A glutamate on a strand near the target's N-terminus is the landmark of this site: the starting nanobody meets it with a salt bridge, a side-chain hydrogen bond and a backbone hydrogen bond. The target is a Rho termination factor domain-containing protein from Staphylococcus. All structures and shifts in binding described here are computed predictions, not observations.

Target sequence: MKLYEVVERFKDGQDDNYLYEVGALYPRPDYKPSEARIKELETDNNRRNIVAIVEVDLTTYKVAELKDIAEQYDVEVDSSMKKAELIKAIEGVA

Starting nanobody: QVQLQESGGGLVQPGGSLRLSCAASGFTLHRLRMYWVRQAPEKGLEWVSTINKDGSTTYYKDSVKGRFTVSRDNAKNTLYLQMNSLKPEDAAQYYCAKGTRLEAILRGTTDSRGQGTQVTVSS

Predicted structure:
């Protein structure tokens, strides 16, 4: 599963008006949006002509941040995982 | 010692241009996504722009799209922000920030940004 950073504040009408603040991660834990919804938010080809989410590059994040993300998304990790293994585990969550 | 140093700010008239620079030392930019953020007086930090590791993909806050261009010169270890058609609402302290989560940068709880450079637009 790919993660995105929120760059424009929005309420997600497809997720019971869940509020995404700038800097939050999309999607929230335990929510699986459609591919069409992701494309609508990721491009300016939408009703507001605004890009709301940007795909993250986990390789640039700190290891501590990756561990926090794994915890938030209930990704199983162990203390022996190197950064690349941790990134792969996060991205593998469906 | 890891450091970011912003420069190139100043006073301009509305419609004017400035080019900001962000020089990195103690680390290499080419492995990091970089950000520009800004803070107006008595306001929180605001995201302005993102550039990926090799400069091939850039993103902009809607209000600056078409006026601002972010770029990087990885050989010089430097990030740039070209600001055209400046407006009074663009007046702020501008910071570059490296590779961490945008949320942490916007909270101001990270050491991943420089000291900033002031942009003032006369109104």
């Amino acid at each position: 599963m790919k993660l995105y950073e929120v760059v424009e504040r929005f309420k997600d009408g497809q997720d019971d008006n869940y509020l995404y603040e700038v800097g939050a991660l999309y999607p929230r834990p335990d929510y699986k949006p459609s591919e069409a919804r992701i494309k609508e938010l990721e491009t300016d080809n939408n009703r507001r002509n605004i890009v709301a989410i940007v795909e993250v590059d986990l390789t640039t994040y700190k290891v501590a941040e990756l561990k926090d993300i794994a915890e938030q998304y209930d990704v199983e990790v162990d203390s022996s995982m190197k950064k690349a293994e941790l990134i792969k585990a996060i991205e593998g969550v469906a | 010692q890891v450091q970011l140093q912003e420069s190139g700010g100043g006073l301009v008239q509305p419609g004017g241009s400035l080019r900001l620079s962000c020089a990195a030392s103690g680390f290499t930019l080419h492995r990091l996504r970089m950000y520009w953020v800004r803070q107006a007086p008595e306001k929180g930090l605001e995201w302005v722009s993102t550039i990926n590791k090799d400069g091939s993909t850039t993103y902009y806050k809607d209000s600056v799209k078409g006026r601002f261009t972010v770029s990087r010169d990885n050989a010089k270890n430097t990030l740039y922000l070209q600001m055209n058609s400046l407006k009074p609402e663009d007046a702020a302290q501008y910071y570059c920030a490296k590779g961490t989560r945008l949320e942490a940068i916007l909270r101001g709880t990270t050491d991943s940004r420089g000291q900033g450079t002031q942009v003032t637009v006369s109104s």

Numbering runs sequentially along each chain, without an antibody scheme. The glutamate is target Glu5, and its partners are binder Arg33 and Tyr35 in the CDR1 loop and Leu102 in CDR3. Each design alters the baseline, the best nanobody so far.

The first change is E103T, at a CDR3 glutamate that rests against target Gly23. Predicted affinity decreases sharply. No reliable binding arrangement emerges, so any explanation is tentative, but threonine may be too short to reach that surface.

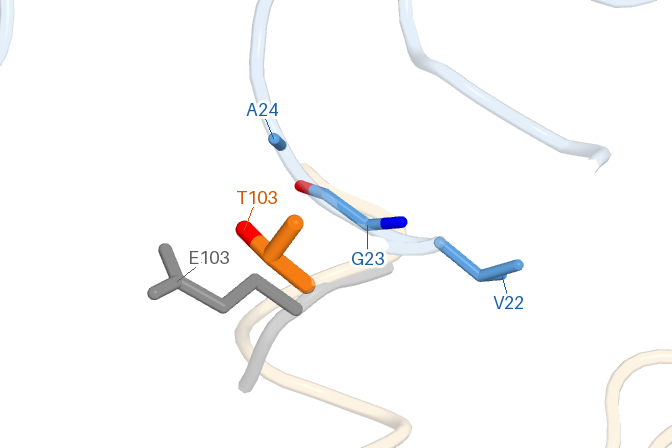
E103T is overlaid on the baseline pose, with the old side chain gray, the new one orange, and target Val22, Gly23 and Ala24 blue. Here and below, any dashes link polar atoms that lie close in one sampled model; only those that persist from model to model count as bonds in the text.

In CDR1, L32Y replaces a leucine that packs against target Thr60. Predicted affinity increases greatly, and this design becomes the baseline. Tyr32 lies against the same helical threonine, although binder Gly99 loses its backbone hydrogen bond to it. The broad ring probably covers Thr60 better than leucine does.

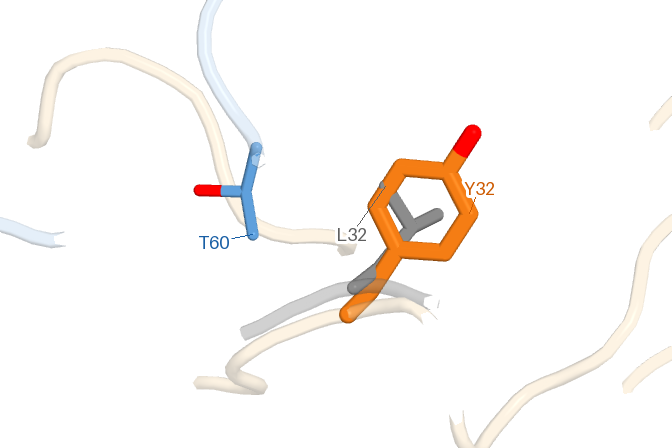
L32Y is shown beside target Thr60.

Y59M exchanges the CDR2 tyrosine lying on target Val54 for methionine. The result is a large decrease in predicted affinity, with no dependable pose. A flexible chain may be a poor substitute for a flat, rigid ring over this nonpolar strand residue.

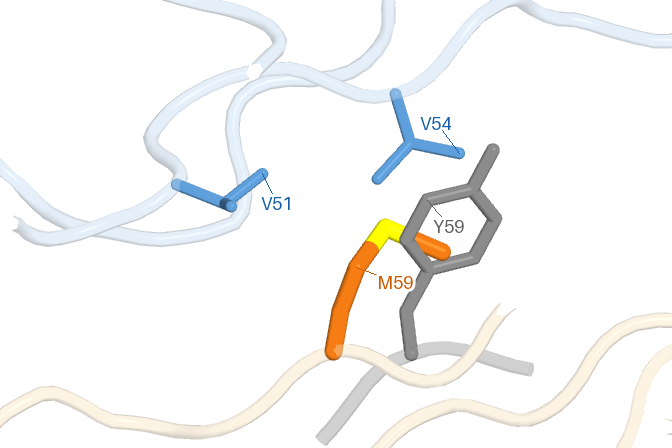
Y59M appears with target Val51 and Val54.

Binder Thr110, in CDR3, only grazes target Lys62, and T110L makes it larger and nonpolar. Predicted affinity falls steeply, and the nanobody cannot be placed with confidence. So faint a contact does not explain the loss; the threonine may help shape the loop.

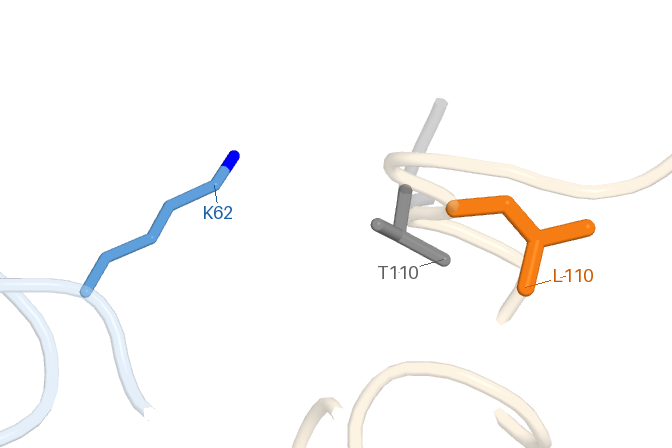
T110L is drawn with target Lys62.

H30S puts serine in place of a CDR1 histidine that has no lasting contact with the target. Predicted affinity increases, and the change joins L32Y in the baseline. Serine makes no steady contact either, so the interface offers no direct explanation.

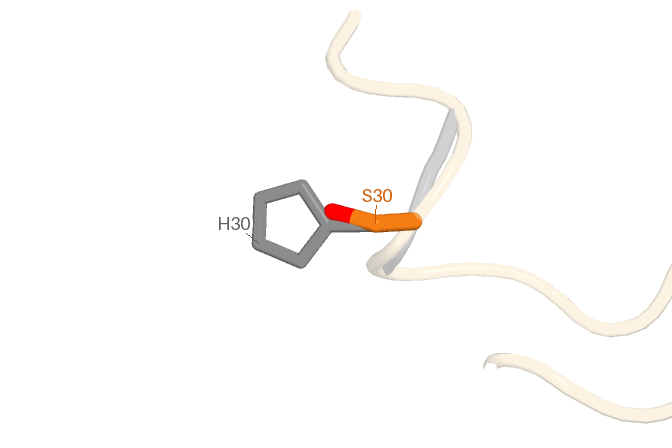
H30S is shown with no target residue close enough to draw.

Binder Leu102 makes a backbone hydrogen bond to target Glu5 and sits against Gly23. L102I swaps it for its isomer. Predicted affinity decreases markedly, leaving no trustworthy pose. Isoleucine is similarly hydrophobic but branches nearer the backbone, which suggests that exact shape matters here.

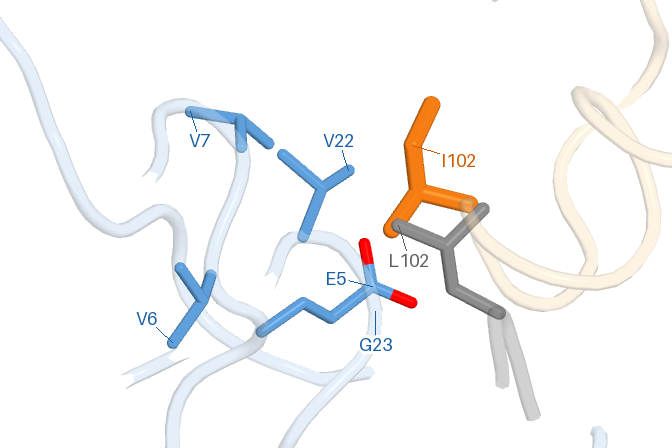
L102I appears among target Glu5, Val7, Val22 and Gly23.

T109D introduces an acid at a CDR3 threonine with no consistent target partner. Predicted affinity increases, and the change is carried forward with L32Y and H30S. Asp109 forms a salt bridge with target Lys62, which already pairs with binder Asp111, and this added attraction is the likely cause. Binder Thr100 also trades its hydrogen bond to target Glu65 for packing against Lys62, while binder Arg33 settles against target Asp57 and binder Leu102 against target Glu5.

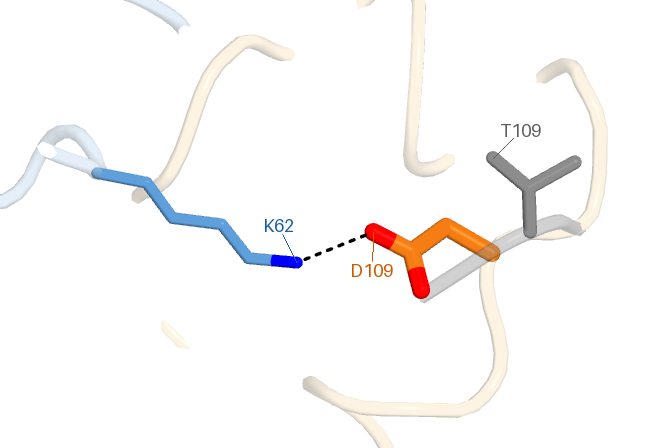
T109D is shown next to target Lys62.

D109Y replaces that aspartate, now paired with target Lys62, with tyrosine. Predicted affinity decreases, so Asp109 stays. The tyrosine finds no steady partner, like the threonine before it, which supports the idea that negative charge is what helps.

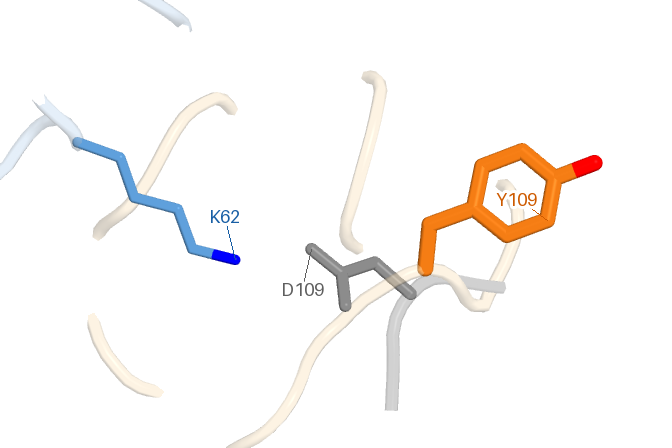
D109Y is drawn with target Lys62.

In CDR3, Arg101 lies against target Leu25, Tyr61 and Glu65, with a backbone hydrogen bond to Glu65. R101G removes its side chain. A large decrease in predicted affinity follows, and the pose becomes uncertain. Glycine presumably gives up the packing that spans the target's strand and helix, and it may loosen the loop.

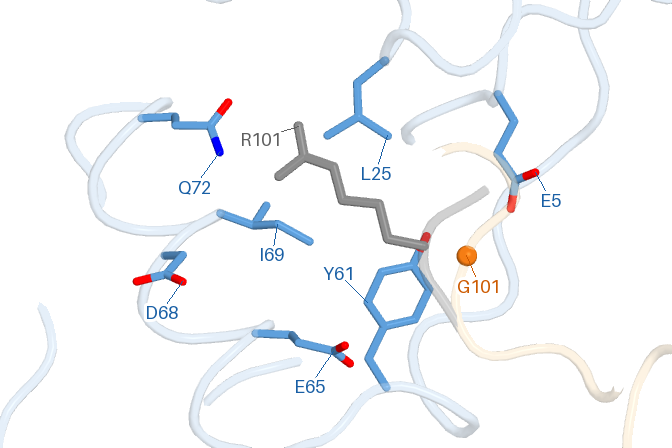
R101G appears with target Leu25, Tyr61, Glu65 and Asp68.

R101K keeps a positive charge at the same position, where arginine meets target Leu25, Tyr61 and Glu65. Predicted affinity again drops sharply, without a convincing complex. Charge alone seems insufficient, perhaps because lysine lacks arginine's reach and flat guanidinium group.

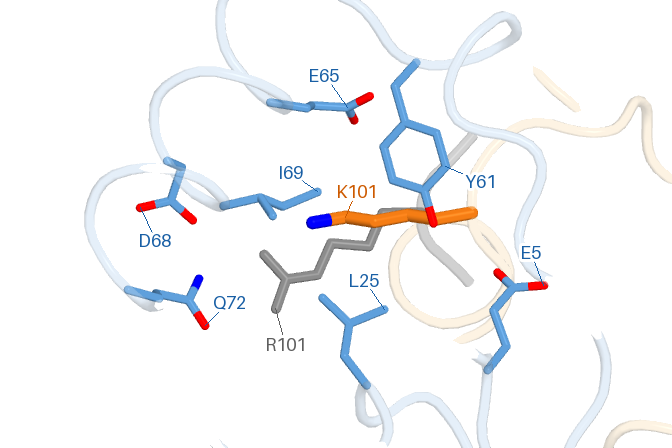
R101K is shown near target Leu25, Tyr61, Glu65 and Asp68.

G99V adds a branched side chain to a CDR3 glycine that, in the current baseline, again makes its backbone hydrogen bond to target Thr60. Predicted affinity decreases greatly, and no clear pose is found. Valine may crowd the close approach that this bond requires.

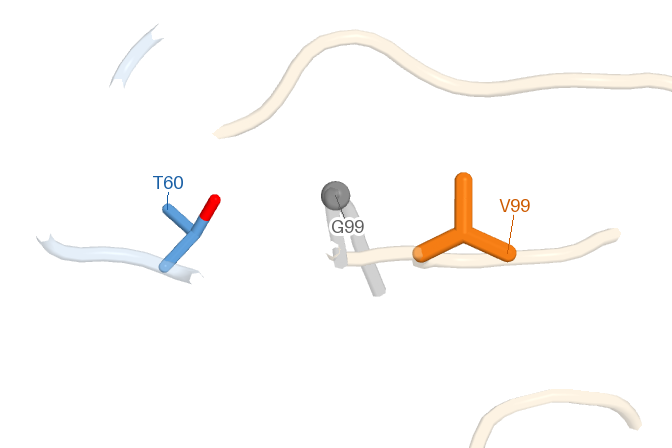
G99V is drawn beside target Thr60.

Farther along CDR3, Leu106 leans on target Val22, and L106T makes it shorter and more polar. This design suffers a steep decrease in predicted affinity and has no reliable placement. Threonine probably cannot supply the hydrophobic cover that leucine gives the valine.

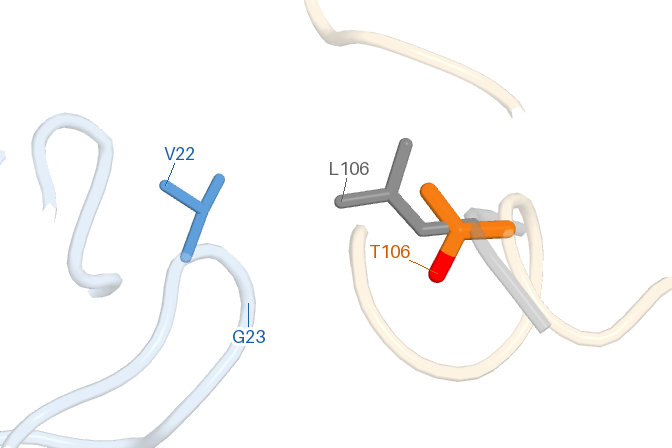
L106T is overlaid on the baseline pose, with target Val22 and Gly23.

L102R brings a long, charged side chain to where the binder's leucine touches target Glu5 and Gly23. Predicted affinity falls far below the baseline, and the binding arrangement is unresolved. Arginine could in principle pair with Glu5, but binder Arg33 already does, and the space may suit only a more compact, nonpolar group.

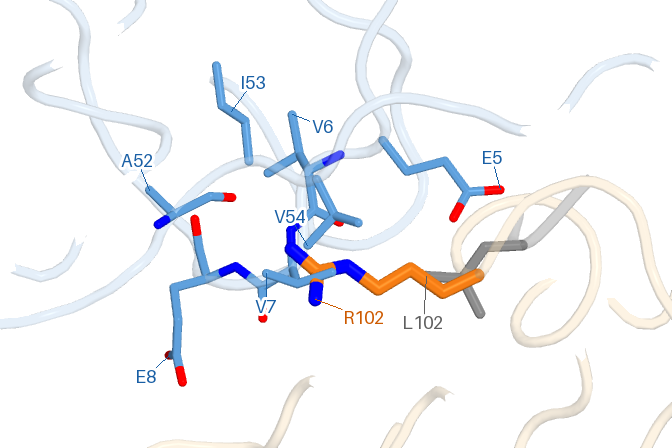
L102R is overlaid on the baseline pose, with target Glu5, Val7, Glu8 and Val54.

D109E lengthens the binder acid that pairs with target Lys62 by one carbon. Predicted affinity is essentially unchanged, and the baseline keeps aspartate. Glu109 preserves the salt bridge but comes near the like charge of target Glu65, and binder Leu102 loses its packing against target Glu5. Either acid appears to serve.

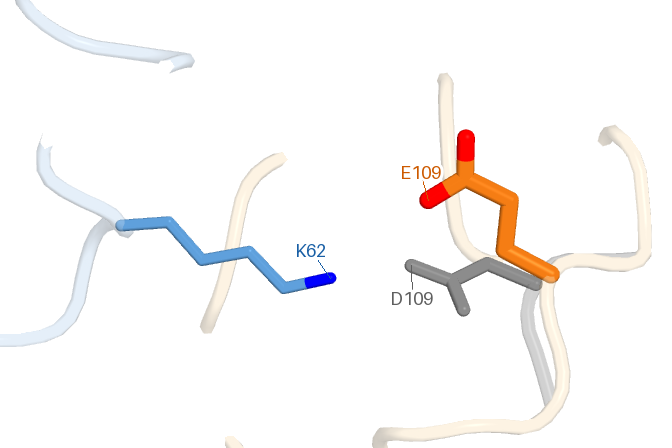
D109E appears alongside target Lys62.

G99A adds a methyl group to the binder glycine whose backbone bonds to target Thr60. Predicted affinity decreases heavily, with no credible pose. Since alanine fares like valine, this position may have no room for a side chain, or may need a backbone bend that glycine adopts most easily.

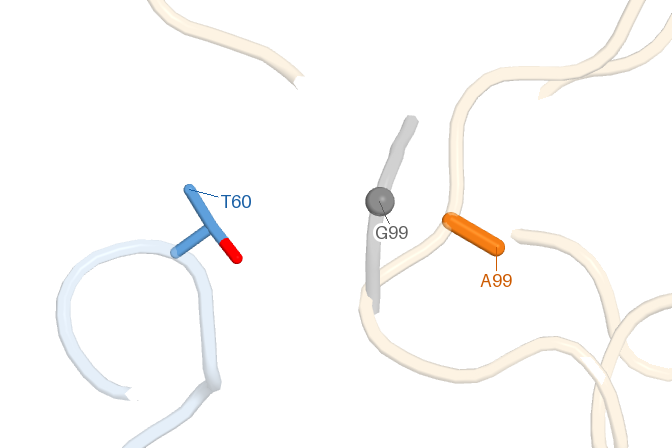
G99A is shown with target Thr60.

Back in CDR1, R31S shortens an arginine that just brushes target Thr60. Predicted affinity holds about level, and the change is not kept. Serine makes equally light contact, suggesting that arginine's length and charge add little here.

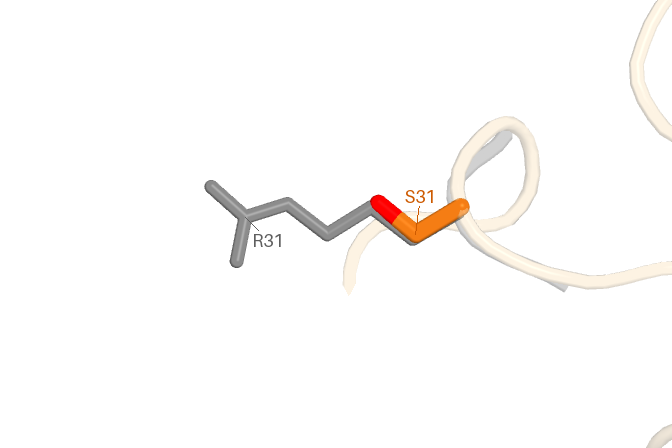
R31S is shown with no target residue near enough to include.

L102N substitutes a polar amide of similar size for the binder leucine against target Glu5 and Gly23. The decrease in predicted affinity is large. The nanobody adopts a different pose, in which Asn102 only skims target Leu25, Asp68 and Gln72. Together with isoleucine and arginine, this implies that both leucine's shape and its nonpolar character matter.

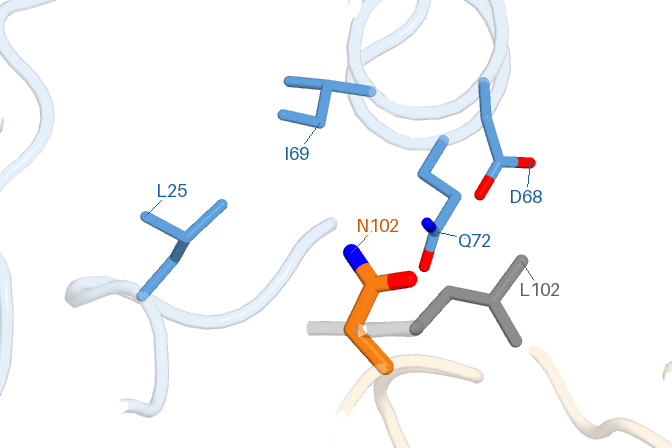
L102N is shown with the two binders superimposed, near target Leu25, Asp68, Ile69 and Gln72.

R101I offers a branched hydrocarbon to target Leu25, Tyr61 and Glu65, the surface under the binder's arginine. Predicted affinity decreases sharply, and no firm pose results. Although part of that surface is nonpolar, isoleucine is probably too short to span it.

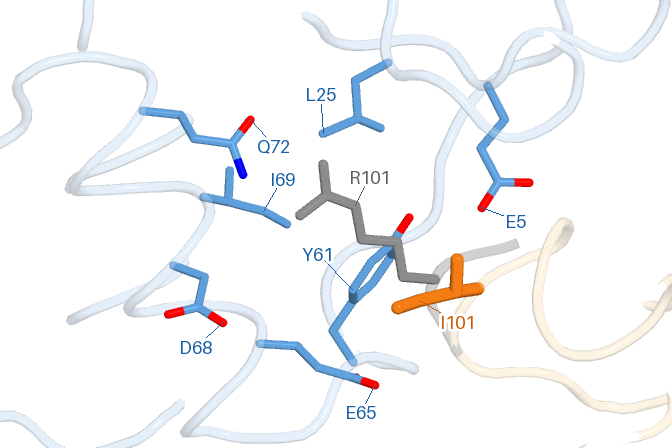
R101I is drawn with target Leu25, Tyr61, Glu65 and Ile69.

R101L replaces the same arginine, over target Leu25, Tyr61 and Glu65, with a hydrocarbon that branches farther out. Predicted affinity shows another large decrease, and the complex is uncertain. Glycine, lysine, isoleucine and leucine all fall short, so arginine may be valued for combining length with a flat, charged tip near an acidic helix.

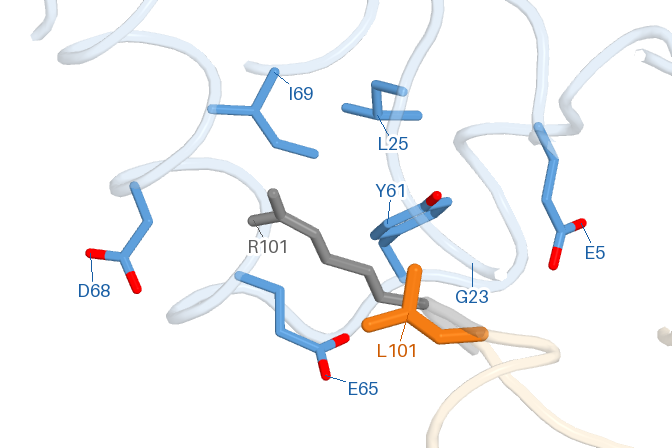
R101L appears with target Leu25, Tyr61, Glu65 and Asp68.

The best design overall carries L32Y, H30S and T109D. Its predicted affinity is far higher than that of the starting nanobody, and its interface is modelled with confidence.

Final nanobody: QVQLQESGGGLVQPGGSLRLSCAASGFTLSRYRMYWVRQAPEKGLEWVSTINKDGSTTYYKDSVKGRFTVSRDNAKNTLYLQMNSLKPEDAAQYYCAKGTRLEAILRGDTDSRGQGTQVTVSS

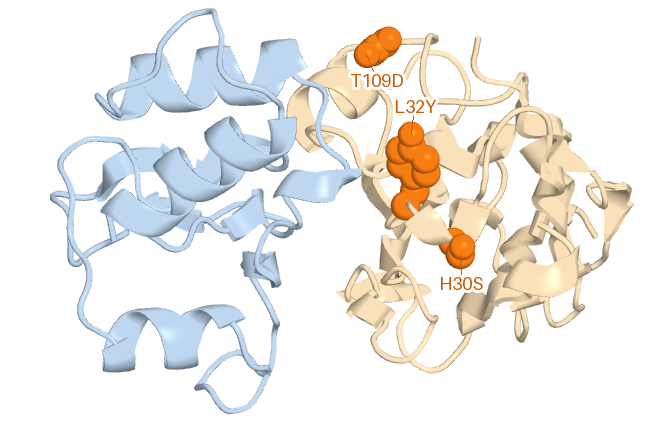
The whole complex shows the target in pale blue and the binder in pale orange, with side chains that differ from the start as orange spheres.

The predictions favor a CDR3 with glycine at 99 beside target Thr60, arginine at 101 across target Leu25, Tyr61 and Glu65, leucine at 102 and glutamate at 103 against target Gly23, and leucine at 106 on target Val22. They also favor an acid at 109 for target Lys62, and tyrosines at 32 and 59 over target Thr60 and Val54. Serine is preferred to histidine at 30 for unclear reasons, while 31 accepts arginine or serine.

The modelled interface also rests on binder Arg33 and Tyr35 at target Glu5, and on salt bridges from binder Lys53 and Asp111 to target Asp57 and Lys62, though no design varies these positions. The predictions disfavor adding a side chain at 99, shortening 103 or 106 to threonine, removing the charge at 109, or placing methionine at 59 or leucine at 110. At 101 and 102, they argue against even such close substitutes as lysine for arginine and isoleucine for leucine.